# Side-chain edits in a nanobody against a bacterial SET domain-containing protein

Target, a bacterial SET domain-containing protein: MLKLASKVYLSSSKIPNSGRGVFAKENIKKGEIIEVAPILVLIYKDIVDTKWNLLFEYYFWMDDFIVLALGYGSLYNHSKNPNCKYKINREKKTITFTAIKDIKKDEEIVFNYKGTTNPKTPLWFER

Starting nanobody (the binder), numbered sequentially along the chain: QVQLVESGGGVVQTGDSLMLSCTVSGHIDEYYYLGWFRQTPRKQREFVAAIRPKDDIPIYGNSVKGRFTVSRDNAKNMVYLRMNSLKPEDTAVYFCAVLKLGAGLRYILENVEYWGQGTQVTVSS

The predicted pose of the binder on its target:
């Protein structure tokens, strides 16, 4: 089931060179689902041969497939100190964003782009 | 542990071609990318190109489209960057890198696990 991101808004990010970011409209509790958005599932071959465009900066590059997240999904910015995580469900074609700590009103919601889960490739050096 | 050693840099003229090589030591998971970044003194490192051992599918940065080619030699554990139609704007230190793609290429520098020492490419007018 999709879940609208009713507790967020877009504004200019305070993260350097990050453009717009997604911010909490009200307090969000740790463990709360922020958004369940639809995704477009794409294959590498269809994308990597195309002329470069802005979408390359917003795709989720999974091991075996590429995702374009709808809703606010592709607009969340990166941080090494995230307050949010995401999980992709390929069968249901959704992405779920979940708070991993309490997020205060007007705080930017961010996740770690490097920390993307990859079920086929364990990161043995990431302890 | 992974080690990366670049070679092939040098001084060339506008319009020339040059090939950079990177010897990769150690084991790299098949879903990791082998690639190239470059840096000029006033800017952060810029993504140039990368290729994945699993399927040899390349990805290119916008600034090098159609001019540069990334490739691998599976037997020698090497990655190459062929640079054609070089411009003065291509003058930079070029770094070999091992990275894993994730959410968005905007923050691709955060995905780099290992860096080489870099090799200088200078393109004279």
């Amino acid at each position: 089931m999709l879940k609208l991101a009713s507790k967020v808004y877009l504004s200019s990010s305070k993260i350097p060179n990050s453009g717009r970011g997604v911010f909490a409209k009200e307090n969000i509790k740790k463990g709360e689902i922020i958004e369940v958005a639809p995704i477009l599932v794409l294959i590498y071959k269809d994308i990597v041969d195309t002329k470069w465009n802005l979408l390359f900066e917003y795709y989720f590059w999974m091991d075996d497939f590429i995702v374009l997240a709808l809703g606010y999904g592709s607009l969340y910015n990166h941080s090494k100190n995230p307050n949010c995580k995401y999980k992709i469900n390929r069968e249901k074609k959704t992405i779920t964003f979940t708070a991993i700590k309490d997020i205060k009103k007007d705080e930017e919601i961010v996740f770690n782009y490097k920390g993307t889960t990859n079920p086929k490739t364990p990161l043995w050096f990431e302890r | 542990q992974v080690q990366l050693v670049e070679s092939g840099g040098g001084v060339v003229q506008t319009g020339d071609s040059l090939m950079l090589s990177c010897t990769v030591s150690g084991h790299i998971d098949e879903y990791y990318y082998l690639g190239w970044f470059r840096q000029t003194p006033r800017k952060q490192r810029e993504f140039v190109a990368a290729i994945r051992p699993k399927d040899d599918i390349p990805i290119y940065g916008n600034s090098v489209k159609g001019r540069f080619t990334v490739s691998r030699d599976n037997a020698k554990n090497m990655v190459y960057l062929r640079m054609n139609s070089l411009k003065p704007e291509d003058t930079a230190v070029y770094f070999c890198a091992v990275l894993k793609l994730g959410a968005g290429l905007r923050y691709i520098l955060e995905n780099v696990e290992y860096w080489g020492q870099g090799t200088q490419v200078t393109v004279s007018s």

All structures and binding outcomes here were computed, and no affinity measurement supports them.

Variant 1. The starting sequence, the first working design, received Y32L in CDR1 and L101K in CDR3. Tyr32 had no steady target contact, while Leu101 packed against target Trp61. When introduced together, the edits greatly impaired predicted binding. No reliable pose emerged, but a charged lysine may have been a poor partner for the tryptophan ring.

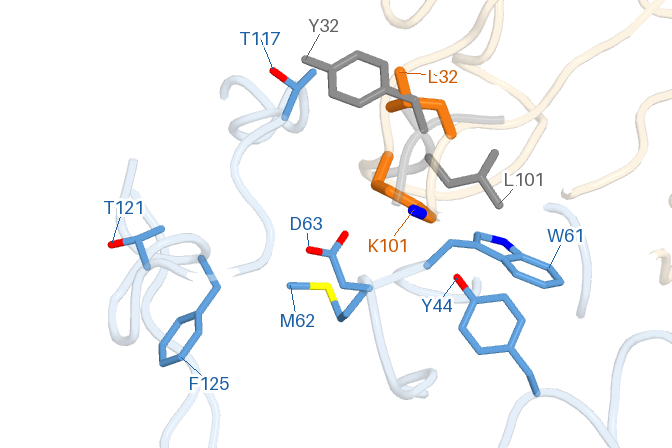
L101K and Y32L are shown near target Tyr44, Trp61 and Met62, with old side chains gray, new ones orange and target residues blue. Throughout, dashed lines are the polar contacts of just the one model drawn; the text goes by what most predictions agree on, which may be fewer bonds.

Variant 2. D29S changed a CDR1 residue with no steady contact, and V112D a CDR3 valine that grazed target Lys114. The pair rendered the binder far less potent in the prediction. The complex could not be modelled with confidence, and the sparse original contacts did not explain the loss.

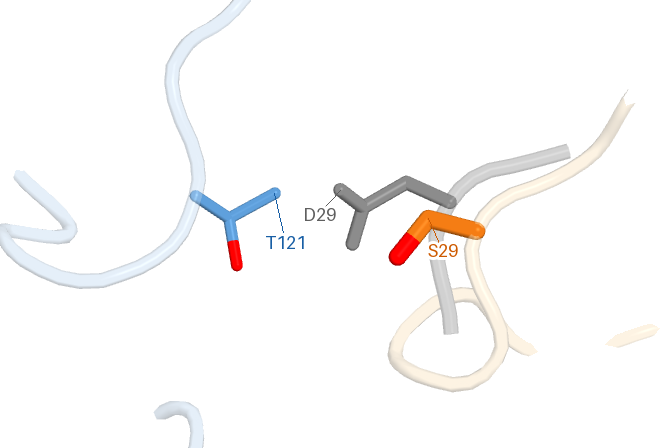
D29S is shown near target Thr121, with the variant laid onto the earlier pose.

Variant 3. Y33R replaced a CDR1 tyrosine that brushed target Tyr44. Y107P replaced a CDR3 tyrosine that hydrogen-bonded to target Ser18 and Asn77 and packed against His78 and Tyr113. By the model's reckoning, this variant was a far weaker binder than the working design. Its placement was uncertain; proline could not have supplied the tyrosine's hydrogen bonds and may have distorted the loop.

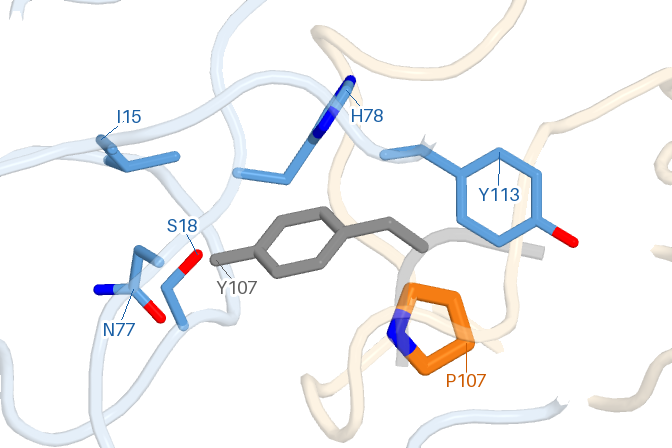
Y107P is shown with target Ser18, Asn77, His78 and Tyr113.

Variant 4. L101Q altered the leucine lying against target Trp61, and E110S a CDR3 glutamate salt-bridged to target Lys80. Predicted binding after these edits was far worse than that of the working design, with no dependable pose. Both polar replacements of Leu101 had now fared badly, suggesting a need for a hydrophobic side chain, though neither was tested alone.

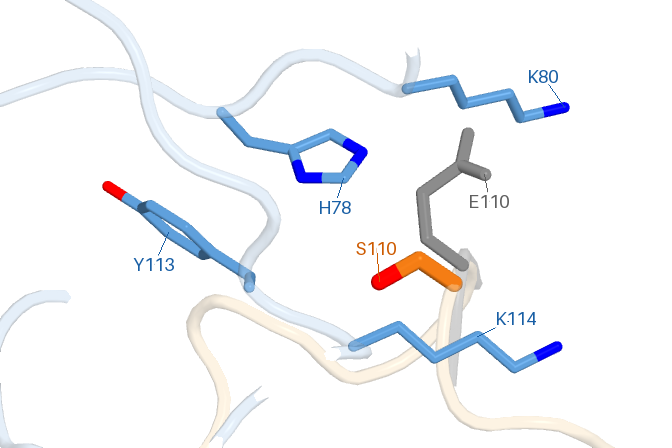
E110S is shown near target His78 and Lys80, with the variant laid onto the earlier pose.

Variant 5. In CDR2, K54I replaced a lysine at the fringe of target Asp64, and I57M an isoleucine packed against target Val48. Given these edits, the binder was expected to bind worse. No pose was trustworthy, but losing a positive charge near an aspartate, or exchanging a branched side chain for a flexible one, could have contributed.

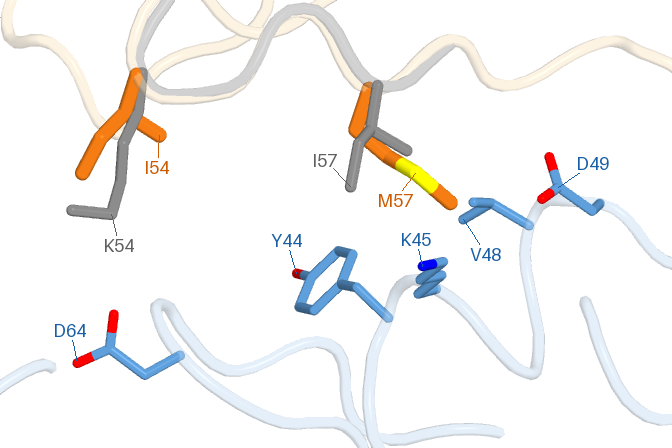
I57M and K54I are shown near target Val48 and Asp64, with the variant laid onto the earlier pose.

Variant 6. L105F and Y107H both lay in CDR3. Leu105 packed against target Phe56 and Trp61, while Tyr107 contacted target Ser18, Asn77, His78 and Tyr113. Introduced together, the edits improved predicted binding, and both entered the working design. Phe105 kept both aromatic partners, reached Glu57 and formed a backbone hydrogen bond with Phe56. His107 retained the Asn77 hydrogen bond and added one to the His78 backbone, while binder Arg106 gained bonds to the target backbone. A larger ring at 105 and a smaller polar one at 107 may have seated the loop better.

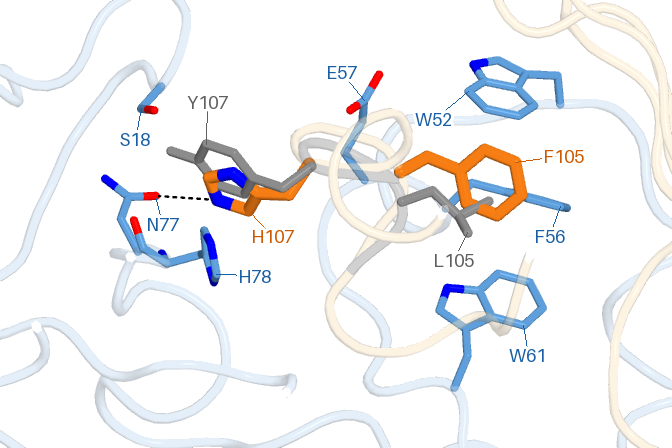
Y107H and L105F are shown with target Phe56, Trp61, Asn77 and His78.

Variant 7. A103F enlarged a CDR3 alanine resting on target Tyr113, and H107S shortened the histidine bonded to target Asn77 and His78. These edits rendered the binder less potent in the model. Phe103 reached target Phe60, Ser74 and Phe111 as well as Tyr113, but Ser107 lacked the histidine's hydrogen bonds. The added packing apparently failed to offset that loss, or the bulk was itself unfavorable.

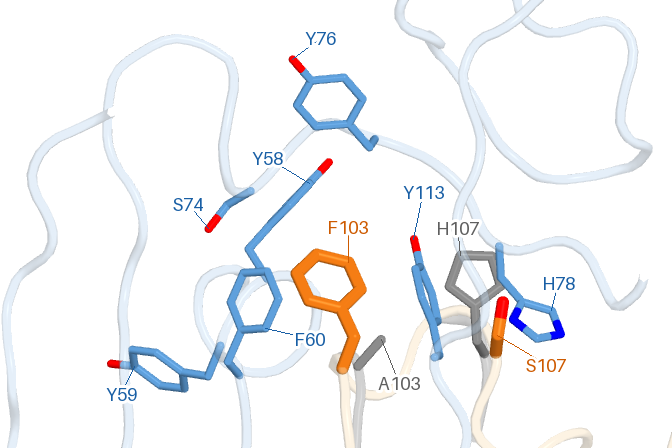
A103F and H107S are shown with target Phe60, Ser74, His78 and Tyr113.

Variant 8. P58Q changed a CDR2 proline that skimmed target Val48, and A103G removed the methyl group against target Tyr113. By the model's reckoning, the variant was a stronger binder, and it became the working design. Neither new residue made more than light contact, but binder Ile57 gained packing against target Tyr44, and His107 against Tyr113. Greater backbone freedom in either loop may have let these neighbors settle.

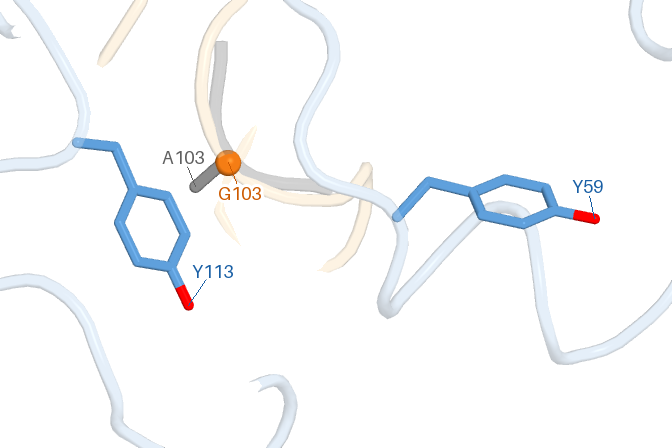
A103G is shown with target Tyr59 and Tyr113.

Variant 9. G102P and G104T replaced CDR3 glycines whose backbones hydrogen-bonded to those of target Trp61 and Tyr59, respectively. Computed binding after these edits was worse than that of the working design. The pose shifted and both bonds disappeared, although binder Gly103 took over the bond to Trp61. Pro102 lay against target Met62, Lys114 and Leu123, and Thr104 against His78. The original backbone pairing probably depended on glycine's small size and flexibility.

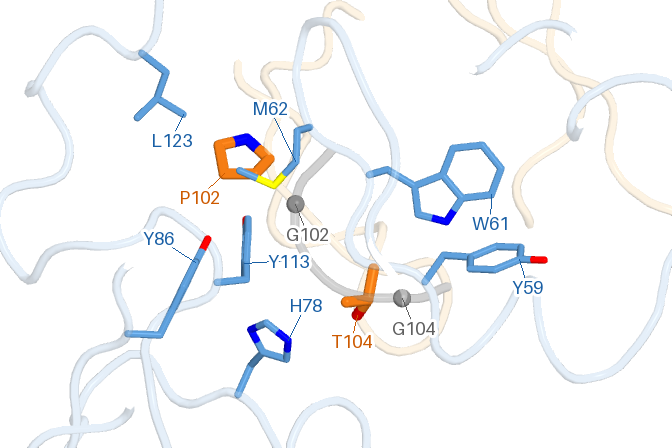
G102P and G104T are shown with target Tyr59, Trp61, Met62 and His78.

Variant 10. I57W enlarged the isoleucine against target Tyr44 and Val48, and G104V added a branched side chain at the glycine bonded to target Tyr59. With these edits, the binder was expected to bind far worse. The model found no convincing pose, and crowding at either site was plausible.

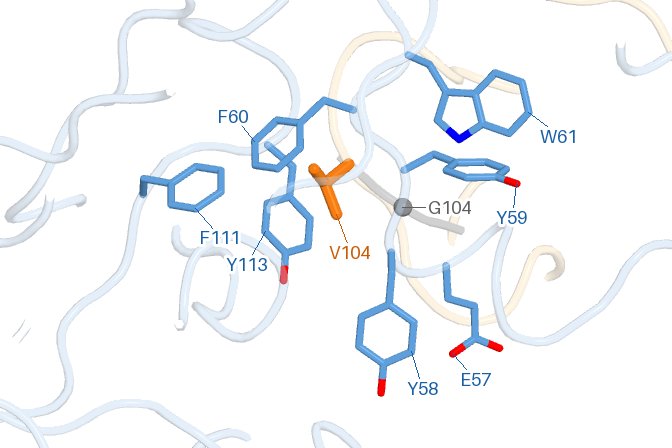
G104V is shown with target Tyr58, Tyr59, Phe60 and Tyr113.

Variant 11. G103L replaced a glycine in light contact with target Tyr59, Trp61 and Tyr113. H107N replaced the histidine that bonded to target Asn77 and packed against His78 and Tyr113. When introduced, the pair impaired predicted binding. Leu103 packed against target Phe60, Phe111 and Tyr113, while Asn107 kept only His78. As in variant 7, filling the aromatic patch coincided with losing the Asn77 bond, so the effects could not be separated.

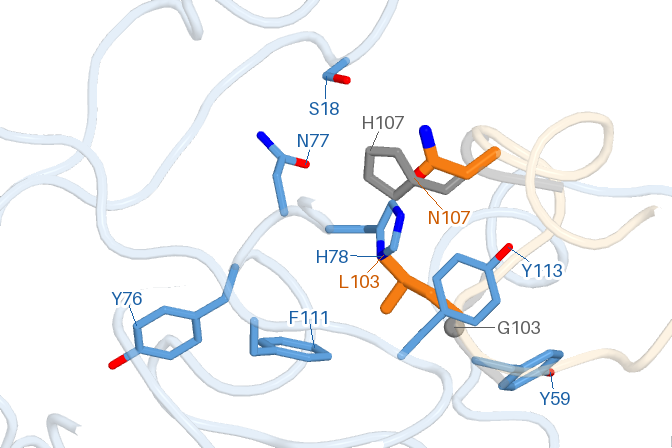
H107N and G103L are shown with target Asn77, His78, Phe111 and Tyr113.

Variant 12. Y31N shortened a CDR1 tyrosine that packed against target Asp63 and Asp64 and hydrogen-bonded to the latter. G104V again replaced the glycine paired with target Tyr59. The edits rendered the binder far less potent in the prediction. Asn31 touched only Asp63. Val104 packed among target Tyr58, Tyr59, Phe60 and Tyr113, but its backbone bond was lost, as was that of binder Phe105 to target Phe56. The extra packing seemed a poor exchange for these bonds.

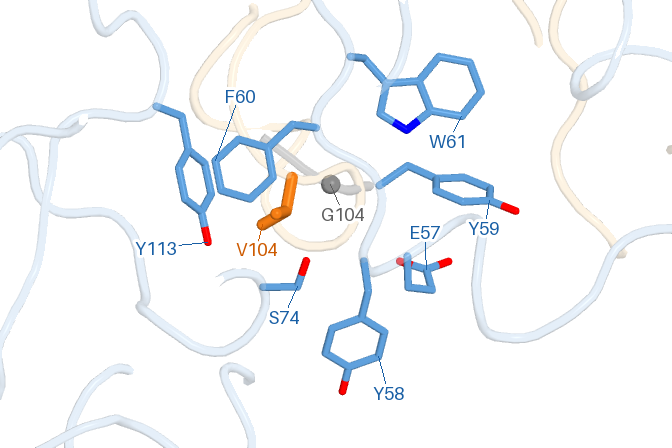
G104V is shown with target Tyr58, Tyr59, Phe60 and Tyr113.

Variant 13. Y31N, at the tyrosine bonded to target Asp64, was combined with Q58P, which restored the original proline near target Val48. By the model's reckoning, this variant was a far weaker binder. Asn31 again missed Asp64, and binder Ile57 lost its contact with target Tyr44. Asparagine was probably too short to stand in for tyrosine, though the proline may have shared responsibility.

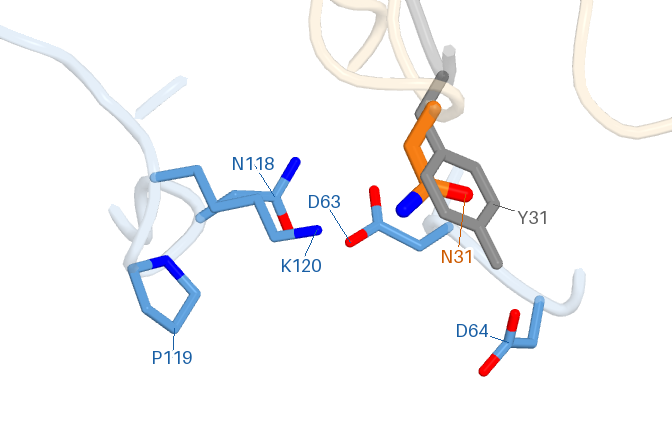
Y31N is shown with target Asp63 and Asp64.

Variant 14. D29P changed an aspartate that grazed target Lys120, Thr121 and Leu123, and E113D shortened a CDR3 glutamate salt-bridged to target Lys114. Predicted binding was on par with that of the working design, which was retained. Pro29 made no steady contact and Asp113 preserved the salt bridge, suggesting that charge mattered more than length there.

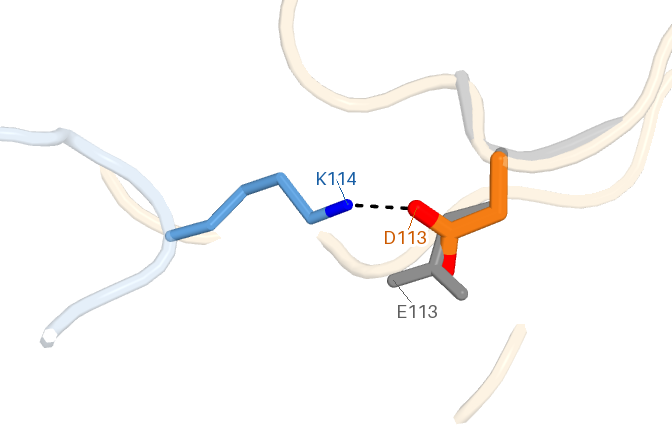
E113D is shown with target Lys114.

Variant 15. Y33F removed the hydroxyl from the tyrosine brushing target Tyr44, and N111Q lengthened a CDR3 asparagine that only just reached target Lys114. Given these edits, the binder was expected to bind far better, and both were carried forward. Phe33 remained peripheral, whereas Gln111 packed against target Tyr113 and Lys114. Binder Lys100 traded its salt bridge with target Asp63 for a hydrogen bond to the Lys114 backbone. Glutamine's longer reach was a plausible cause, although neither edit was isolated.

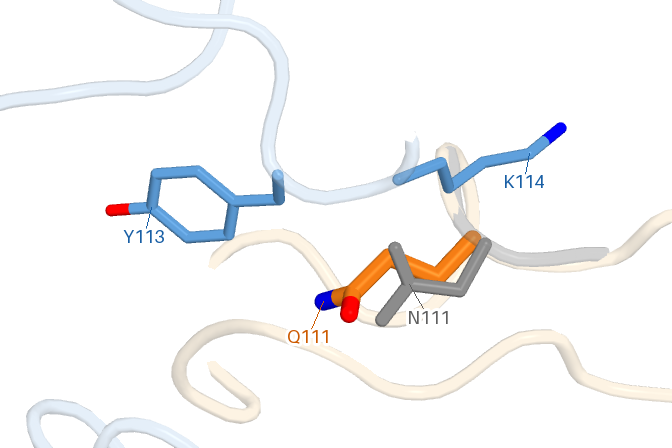
N111Q is shown with target Tyr113 and Lys114.

Variant 16. I57L altered the branching of the residue against target Tyr44 and Val48, and G103P replaced the glycine near target Tyr59, Trp61 and Tyr113. When introduced, the edits greatly impaired predicted binding. Leu57 kept both partners and Pro103 packed against target Phe111 and Tyr113, but binder Lys100 left Lys114 for Asp63, and binder Ile59 lost Trp61. Proline may have constrained a loop that needed to flex.

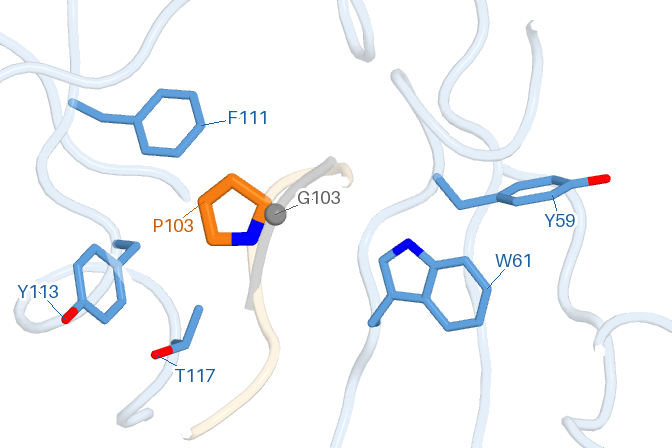
G103P is shown with target Trp61, Phe111 and Tyr113.

The best design was variant 15, which carried Y33F, P58Q, A103G, L105F, Y107H and N111Q. It had a confidently modelled interface and was predicted to bind far better than the start.

Final sequence: QVQLVESGGGVVQTGDSLMLSCTVSGHIDEYYFLGWFRQTPRKQREFVAAIRPKDDIQIYGNSVKGRFTVSRDNAKNMVYLRMNSLKPEDTAVYFCAVLKLGGGFRHILEQVEYWGQGTQVTVSS

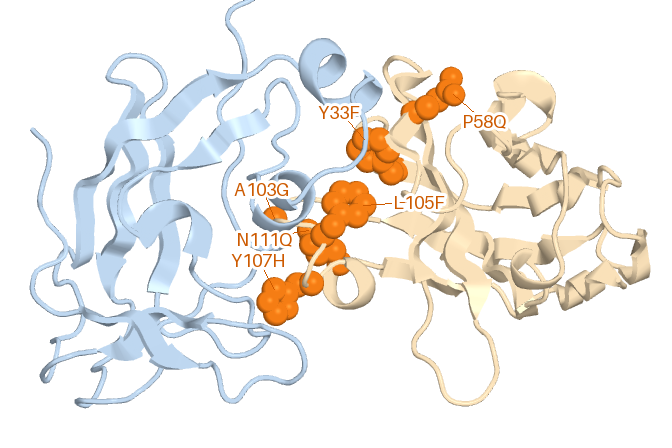
The final complex is shown with the target pale blue, the binder pale orange and side chains differing from the start as orange spheres.

Although edits were always paired, the predictions favored a consistent CDR3. It had glycines at 102 and 104 pairing with the backbone of target Trp61 and Tyr59, and a glycine between them. Hydrophobic Leu101 and aromatic Phe105 lay against target Trp61, with Phe105 also meeting Trp52 and Phe56. Arg106, never edited, and His107 hydrogen-bonded to target Asn77. Gln111 reached target Tyr113 and Lys114, and either acidic residue at binder position 113 paired with Lys114. Outside CDR3, the predictions favored binder Tyr31 bonding to target Asp64, and Ile57 against target Tyr44 and Val48. They argued against polar residues at binder position 101, proline or bulk at 102–104, shortening Tyr31, and replacements at 107 that gave up the Asn77 hydrogen bond.